The surface this binder covers is a patchwork of short helical stretches and loops, where small, nonpolar side chains and exposed backbone lie beside acidic residues. It belongs to a heme-binding protein from Triparma, and the sequence may represent just one domain.

The target sequence is: MPKSIKTLTLAEAEQISAKIEDEASSRSLLMCFTIVDCGGREVLSKRMDGAKFTSVSIARNKALTSSGHMKPTSVLGTAGNRSIELSNNQMFSVVGGGRPICFEGEVVGAVGISGGTPAEDDEIARNAIGSVFPQSKL

The binder, a 117-residue nanobody, starts as: QVQLQESGGGLVQAGGSLRLSCAASGSIFSDYEMGWYRQAPGKQRELVAVIYNKRRYYADSVKGRFTISRDNAKNTVYLQMDSLRPEDTAVYYCNAALAGGDYENYWGQGTQVTVSS

This is the structural model for those sequences.
Amino acid sequence: MPKSIKTLTLAEAEQISAKIEDEASSRSLLMCFTIVDCGGREVLSKRMDGAKFTSVSIARNKALTSSGHMKPTSVLGTAGNRSIELSNNQMFSVVGGGRPICFEGEVVGAVGISGGTPAEDDEIARNAIGSVFPQSKL
Amino acid sequence: QVQLQESGGGLVQAGGSLRLSCAASGSIFSDYEMGWYRQAPGKQRELVAVIYNKRRYYADSVKGRFTISRDNAKNTVYLQMDSLRPEDTAVYYCNAALAGGDYENYWGQGTQVTVSS
Repeated sequence: MPKSIKTLTLAEAEQISAKIEDEASSRSLLMCFTIVDCGGREVLSKRMDGAKFTSVSIARNKALTSSGHMKPTSVLGTAGNRSIELSNNQMFSVVGGGRPICFEGEVVGAVGISGGTPAEDDEIARNAIGSVFPQSKL
Repeated sequence: QVQLQESGGGLVQAGGSLRLSCAASGSIFSDYEMGWYRQAPGKQRELVAVIYNKRRYYADSVKGRFTISRDNAKNTVYLQMDSLRPEDTAVYYCNAALAGGDYENYWGQGTQVTVSS
């Protein structure tokens, strides 16, 4: 029997997206962000007007990395080891701003944000996820 | 290439102080967010403090006790840790990450801080 898995819906991604925009605006930040499902497939991607276009792929890489490794991107880097950064055709990032979305002990998707500092990107991702999935702790 | 070397860790009694230093061996520009993360046994690495330009950010658990500072002329960032508690026991890692960049991210090897009762 194939296994059933839970995955993020578009409606949930849109709610997370709205919170990211609110948080970014309240801090006068111009951001790009990508939200992916449990398989790392893009559900939505946005670039706020004036955000740097290079942040589009950075945000996508953070979302993909976090969905695949099931961890915040800020905890994946190590001294002297760049294997994650150089893997997967260099589509992964270990810079803060990517976070998994957890529901009932499973990763159902991930958020990737770029445009602030890594700490700002991570905090906004955490807050936005928590506004829709308050039990998400990763 | 940027390499980060932490120093100043050790064993200290609760209520004591330590100052951590992190020296960078490459070009670090003002565009880097620099800071300290820590990892206690069995726990996920967590942010402690970061500095970017003149902005400082502290985890709630260390506000008022820890102070981050940066000397750009020496390519060094410091963490002054006062009023230490046993729950501050962890390996402390220096981090330098380019703001808005996706691959300019460097970690030190870590320095152990142990706070005894």

All structures and outcomes here are computed, and none has been confirmed by experiment. Residues are numbered sequentially along each chain, without an antibody numbering scheme. Each variant is built on and compared with the baseline, the best design so far.

What does V50->Y do to the binder's CDR2, where the valine rests against target A119?

Result: The variant ranks far lower, and the model finds no reliable way to dock it. A tyrosine ring probably needs more room than the valine's place beside A119 offers.

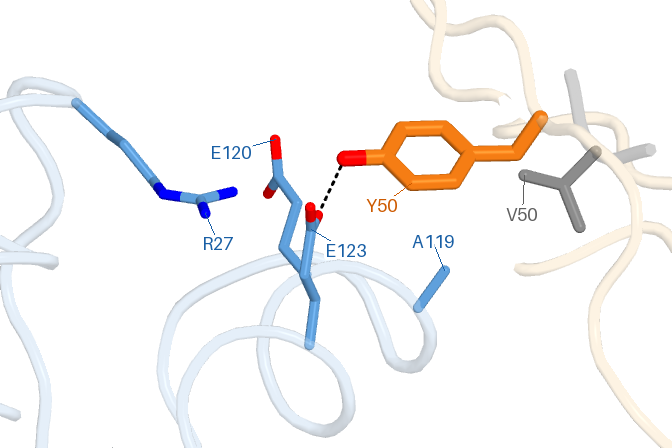
V50->Y near target R27, A119, E120 and E123, with the old side chain in gray, the new one in orange and target residues in blue. The close-ups each come from a single predicted structure, whose polar contacts are dashed; the text follows the consensus of the predictions, so the two can differ.

How does V50->L + G100->N fare, given that binder V50 touches target A119 and G100, in CDR3, only grazes I58, S114 and G116?

Result: It ranks much worse, with no dependable placement on the target. Leucine may crowd A119, or asparagine may restrict a loop that needs glycine's flexibility; the pair cannot tell us which.

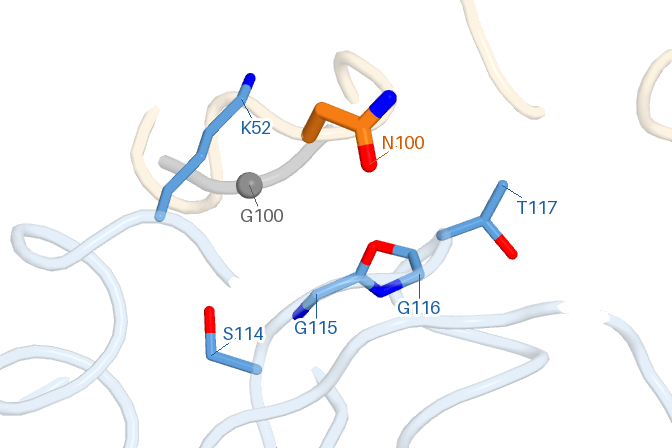
G100->N near target K52 and S114 through T117.

Binder E33, in CDR1, lies against target T117, P118 and A119, hydrogen bonding to T117 and the A119 backbone. N105, in CDR3, bonds to the target's V94 backbone and touches V95. What follows from E33->L + N105->D?

Result: Predicted binding is far weaker, and the docking becomes uncertain. Leucine cannot form the glutamate's hydrogen bonds, and aspartate lacks asparagine's side-chain donor. Either loss could be responsible.

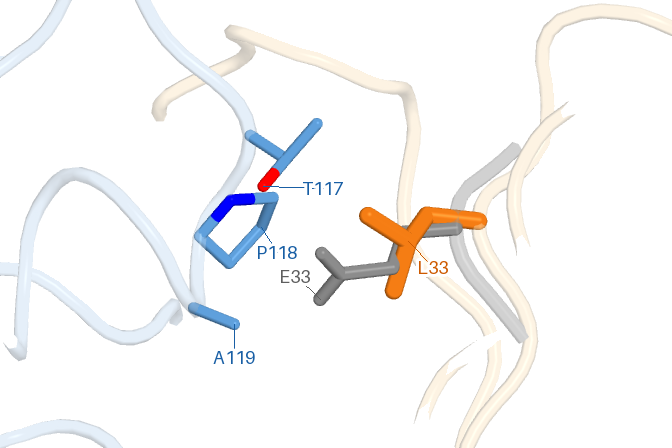
E33->L overlaid on the baseline's pose, beside target T117, P118 and A119.

In the binder's CDR3, A99 sits against target T117. What happens with A99->S?

Result: This variant ranks far lower and yields no trustworthy complex. Serine adds only a hydroxyl, so the spot may be too snug for it or may bury it without a partner.

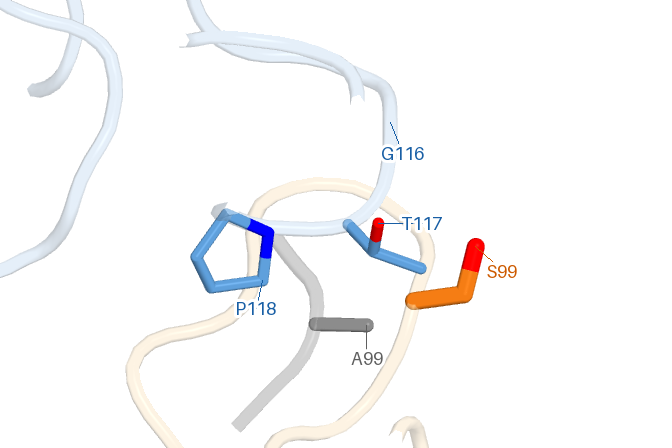
A99->S beside target G116, T117 and P118.

Further along CDR3, binder D102 leans on target I58. What is the effect of D102->S?

Result: The ranking is about the same, and the baseline stays. The serine's backbone hydrogen bonds to target S93, while binder R45 loses its bond to the S74 backbone. These changes may offset each other, and the aspartate's charge seems dispensable.

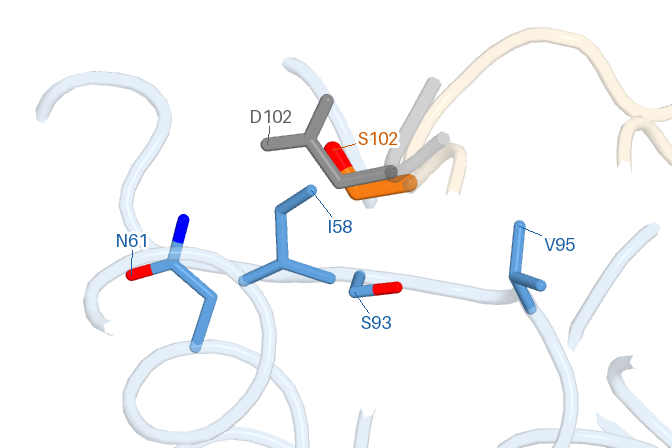
D102->S among target I58, N61, S93 and V95.

How does V50->M, which puts a flexible side chain in place of the binder valine touching target A119, compare?

Result: It is predicted to weaken binding greatly, leaving no convincing bound arrangement. Tyrosine, leucine and methionine are all larger than valine, so limited space is a reasonable inference, although leucine is never tested alone.

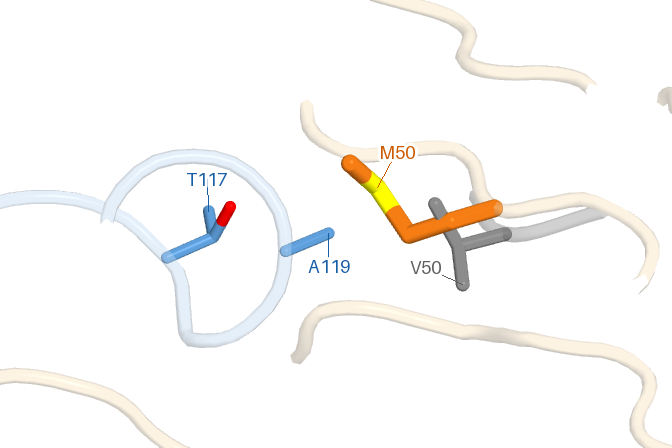
V50->M beside target T117 and A119.

What about N105->S, at the binder residue that hydrogen bonds to the target's V94 backbone and touches V95?

Result: The ranking is essentially unchanged, and the mutation is not kept. Serine merely brushes V95 and makes no bond to V94, so that bond appears optional. This casts some suspicion on E33->L in the earlier pair, though serine is no test of aspartate's charge.

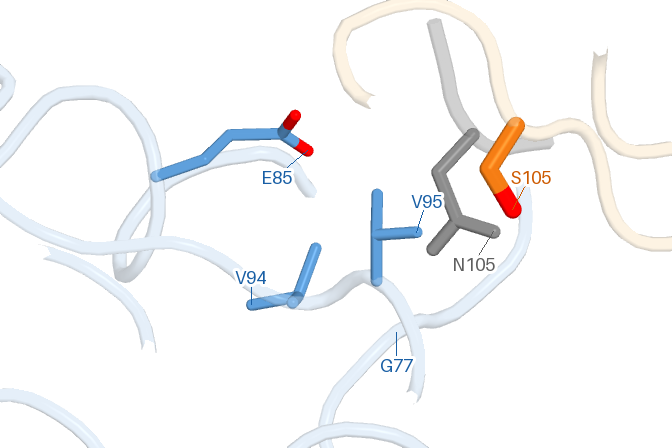
N105->S near target G77, E85, V94 and V95.

In the binder's CDR3, L98 has only slight contact with target P118, and Y103 with R82 and E85. Where does L98->F + Y103->F land?

Result: It ranks much lower, without a credible docking. The pair adds bulk at one position and removes a hydroxyl at the other, and such faint contacts do not reveal which matters.

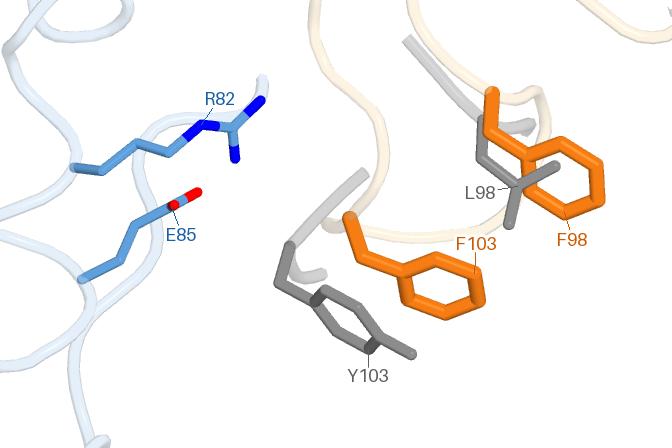
L98->F + Y103->F, with target R82 and E85.

What does L98->F do alone, replacing the binder leucine that skims target P118?

Result: Again the variant ranks far worse and cannot be placed reliably. This mutation is enough to account for the previous outcome, leaving the effect of Y103->F unknown. With so little target contact here, the ring may act by disturbing the shape of CDR3.

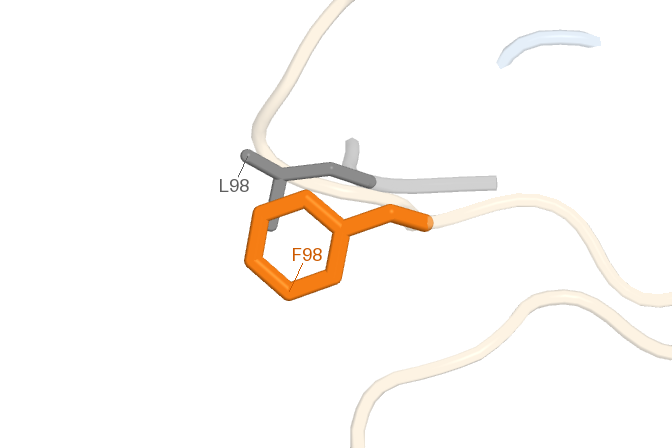
L98->F, with no target residue close enough to be drawn.

Binder E104, also in CDR3, has no lasting contact with the target. What comes of E104->D?

Result: The variant ranks higher and becomes the baseline. The aspartate makes no lasting contact either, so the contacts do not explain the gain. A shorter side chain of the same charge might help the loop settle.

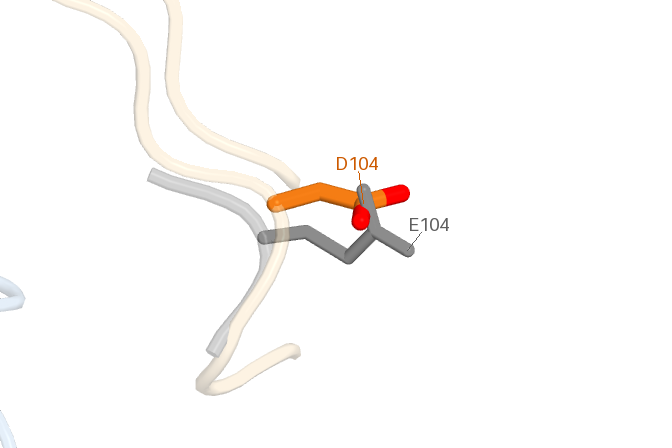
E104->D, with no target residue close enough to be drawn.

In this baseline, binder Y57 in CDR2 lies against target E123 and hydrogen bonds to R126. How does Y57->L fare?

Result: Predicted binding is stronger, and L57 joins D104 in the baseline. Leucine gives up the R126 bond and rests against target E120, while binder V50 regains a contact with A119. The smaller side chain may let CDR2 sit more closely against this helix.

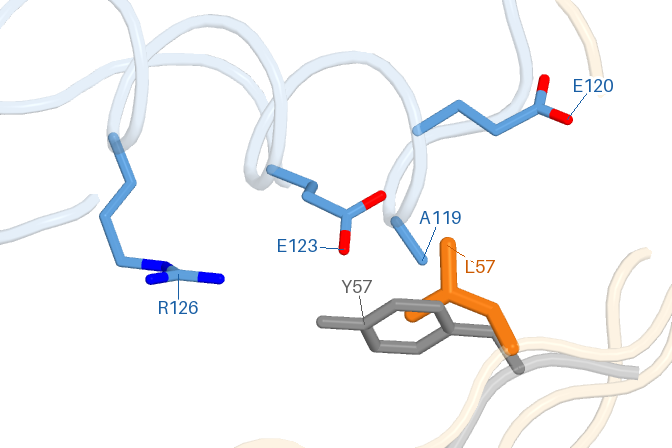
Y57->L near target A119, E120, E123 and R126.

Binder R55 forms a salt bridge with target E120, and G100 now makes a backbone-to-backbone hydrogen bond with target G116. What happens with R55->Y + G100->T?

Result: The pair ranks far lower, and its position on the target is unresolved. Tyrosine removes the positive charge facing E120, while branched threonine may distort the backbone meeting G116. Neither mutation is tested alone.

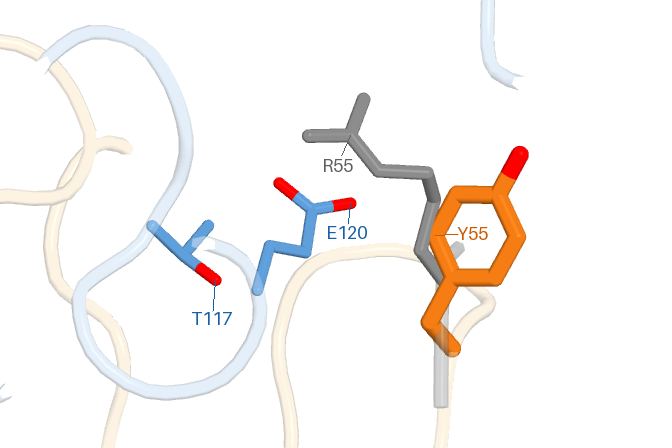
R55->Y near target T117 and E120.

With binder A99 against target T117 and D102 against I58, what does A99->F + D102->S do?

Result: It is predicted to weaken binding sharply, and no reliable complex emerges. D102->S alone was neutral on an earlier baseline, making phenylalanine the likelier cause. Both replacements tried at position 99 are larger than alanine, consistent with a tight space.

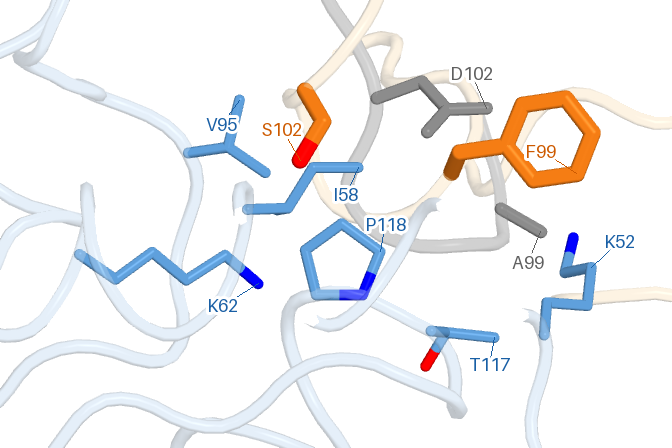
A99->F + D102->S overlaid on the baseline's pose, near target K52, I58, K62, V95, T117 and P118.

Binder A97 lightly touches target P118, and D102 still meets I58. How does A97->Y + D102->I compare?

Result: The variant ranks much worse, with no settled binding mode. Isoleucine might seem a natural partner for I58, but any benefit is invisible here. Tyrosine could crowd P118, or isoleucine could reshape the loop.

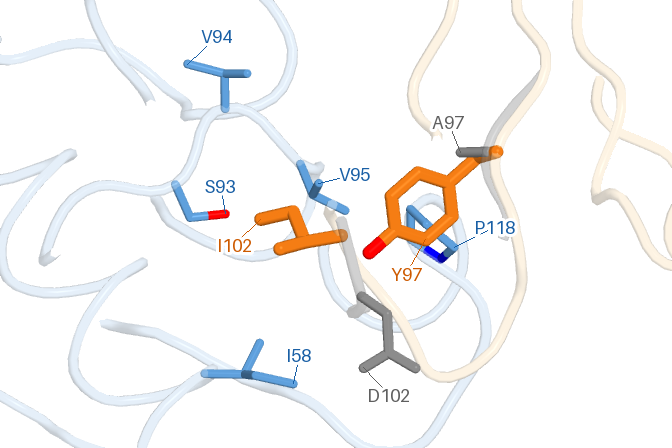
A97->Y + D102->I overlaid on the baseline's pose, near target I58, S93, V94, V95 and P118.

Neither binder F29, in CDR1, nor N53, in CDR2, keeps a steady contact with the target. What is the effect of F29->D + N53->K?

Result: This variant ranks better, and both mutations enter the baseline. Neither new residue engages the target consistently, so the contacts offer no explanation. Altered loop shape or longer-range charge effects are possible, and the credit cannot be divided.

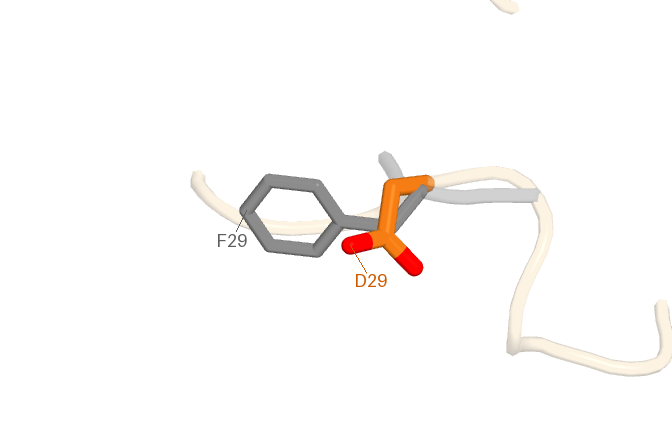
F29->D, with no target residue close enough to be drawn.

Binder L57 now nestles against target A119 and E123. What happens when L57->Y restores the original residue?

Result: It ranks lower, so leucine stays. Tyrosine touches E123 but not A119, and binder V50 loses its own A119 contact. Elsewhere, binder E33 gains contact with P118, and R45 and G100 gain hydrogen bonds to the backbones of V75 and G116. These evidently do not compensate, and both directions of the swap suggest that close packing around A119 matters.

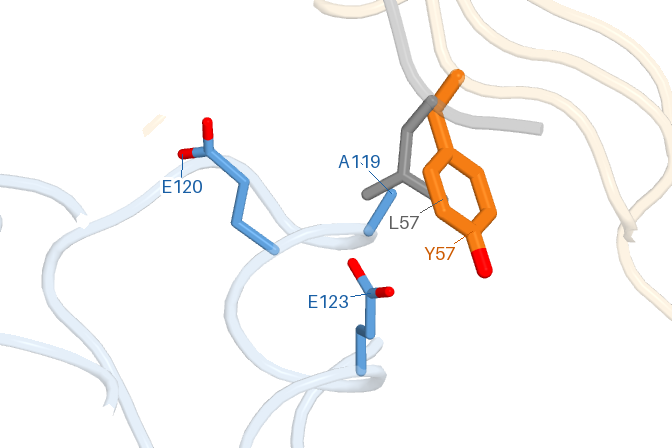
L57->Y beside target A119, E120 and E123.

The best design carries F29->D + N53->K + Y57->L + E104->D. It ranks far higher than the start, and its interface is predicted with confidence.

Its sequence is: QVQLQESGGGLVQAGGSLRLSCAASGSIDSDYEMGWYRQAPGKQRELVAVIYKKRRLYADSVKGRFTISRDNAKNTVYLQMDSLRPEDTAVYYCNAALAGGDYDNYWGQGTQVTVSS

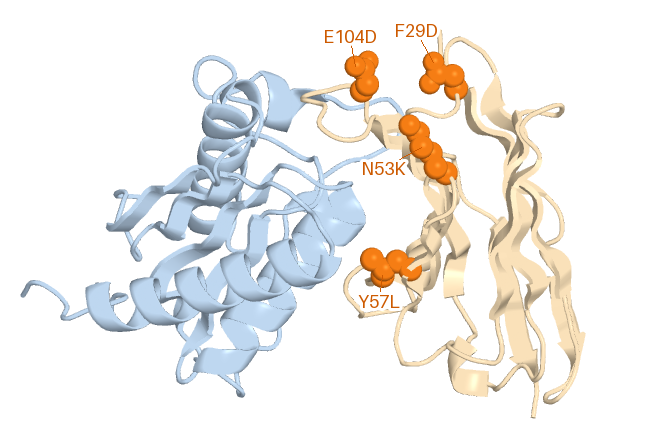
The final complex, with the target in pale blue, the binder in pale orange and side chains that differ from the start as orange spheres.

The predictions favor a close fit around target T117, P118 and A119. On the binder, that means compact V50 and A99, probably a small residue at 97, and leucine over tyrosine at 57, with Y52 resting on T117. E33 supplies hydrogen bonds to T117 and the A119 backbone, R55 pairs with E120, and G100 likely keeps CDR3 flexible. These three seem worth keeping, although each is changed only alongside another mutation.

The binder's framework carries another part of the modelled interface, untested by mutation. Q44 covers target P72 and V75, R45 bonds to the S74 and G77 backbone, and W107 spreads over G77, T78 and A79. In CDR3, Y103 meets target E85 and bonds to the Q90 backbone, while D102 by I58 and N105 by V94 and V95 each tolerate serine.

Away from direct contact, the predictions prefer D104 and the D29 and K53 pair, for reasons that remain unclear. Above all, they argue against added bulk at binder positions 50, 98 and 99, where even a single small change, such as a hydroxyl on A99, can cost the design its predicted fit.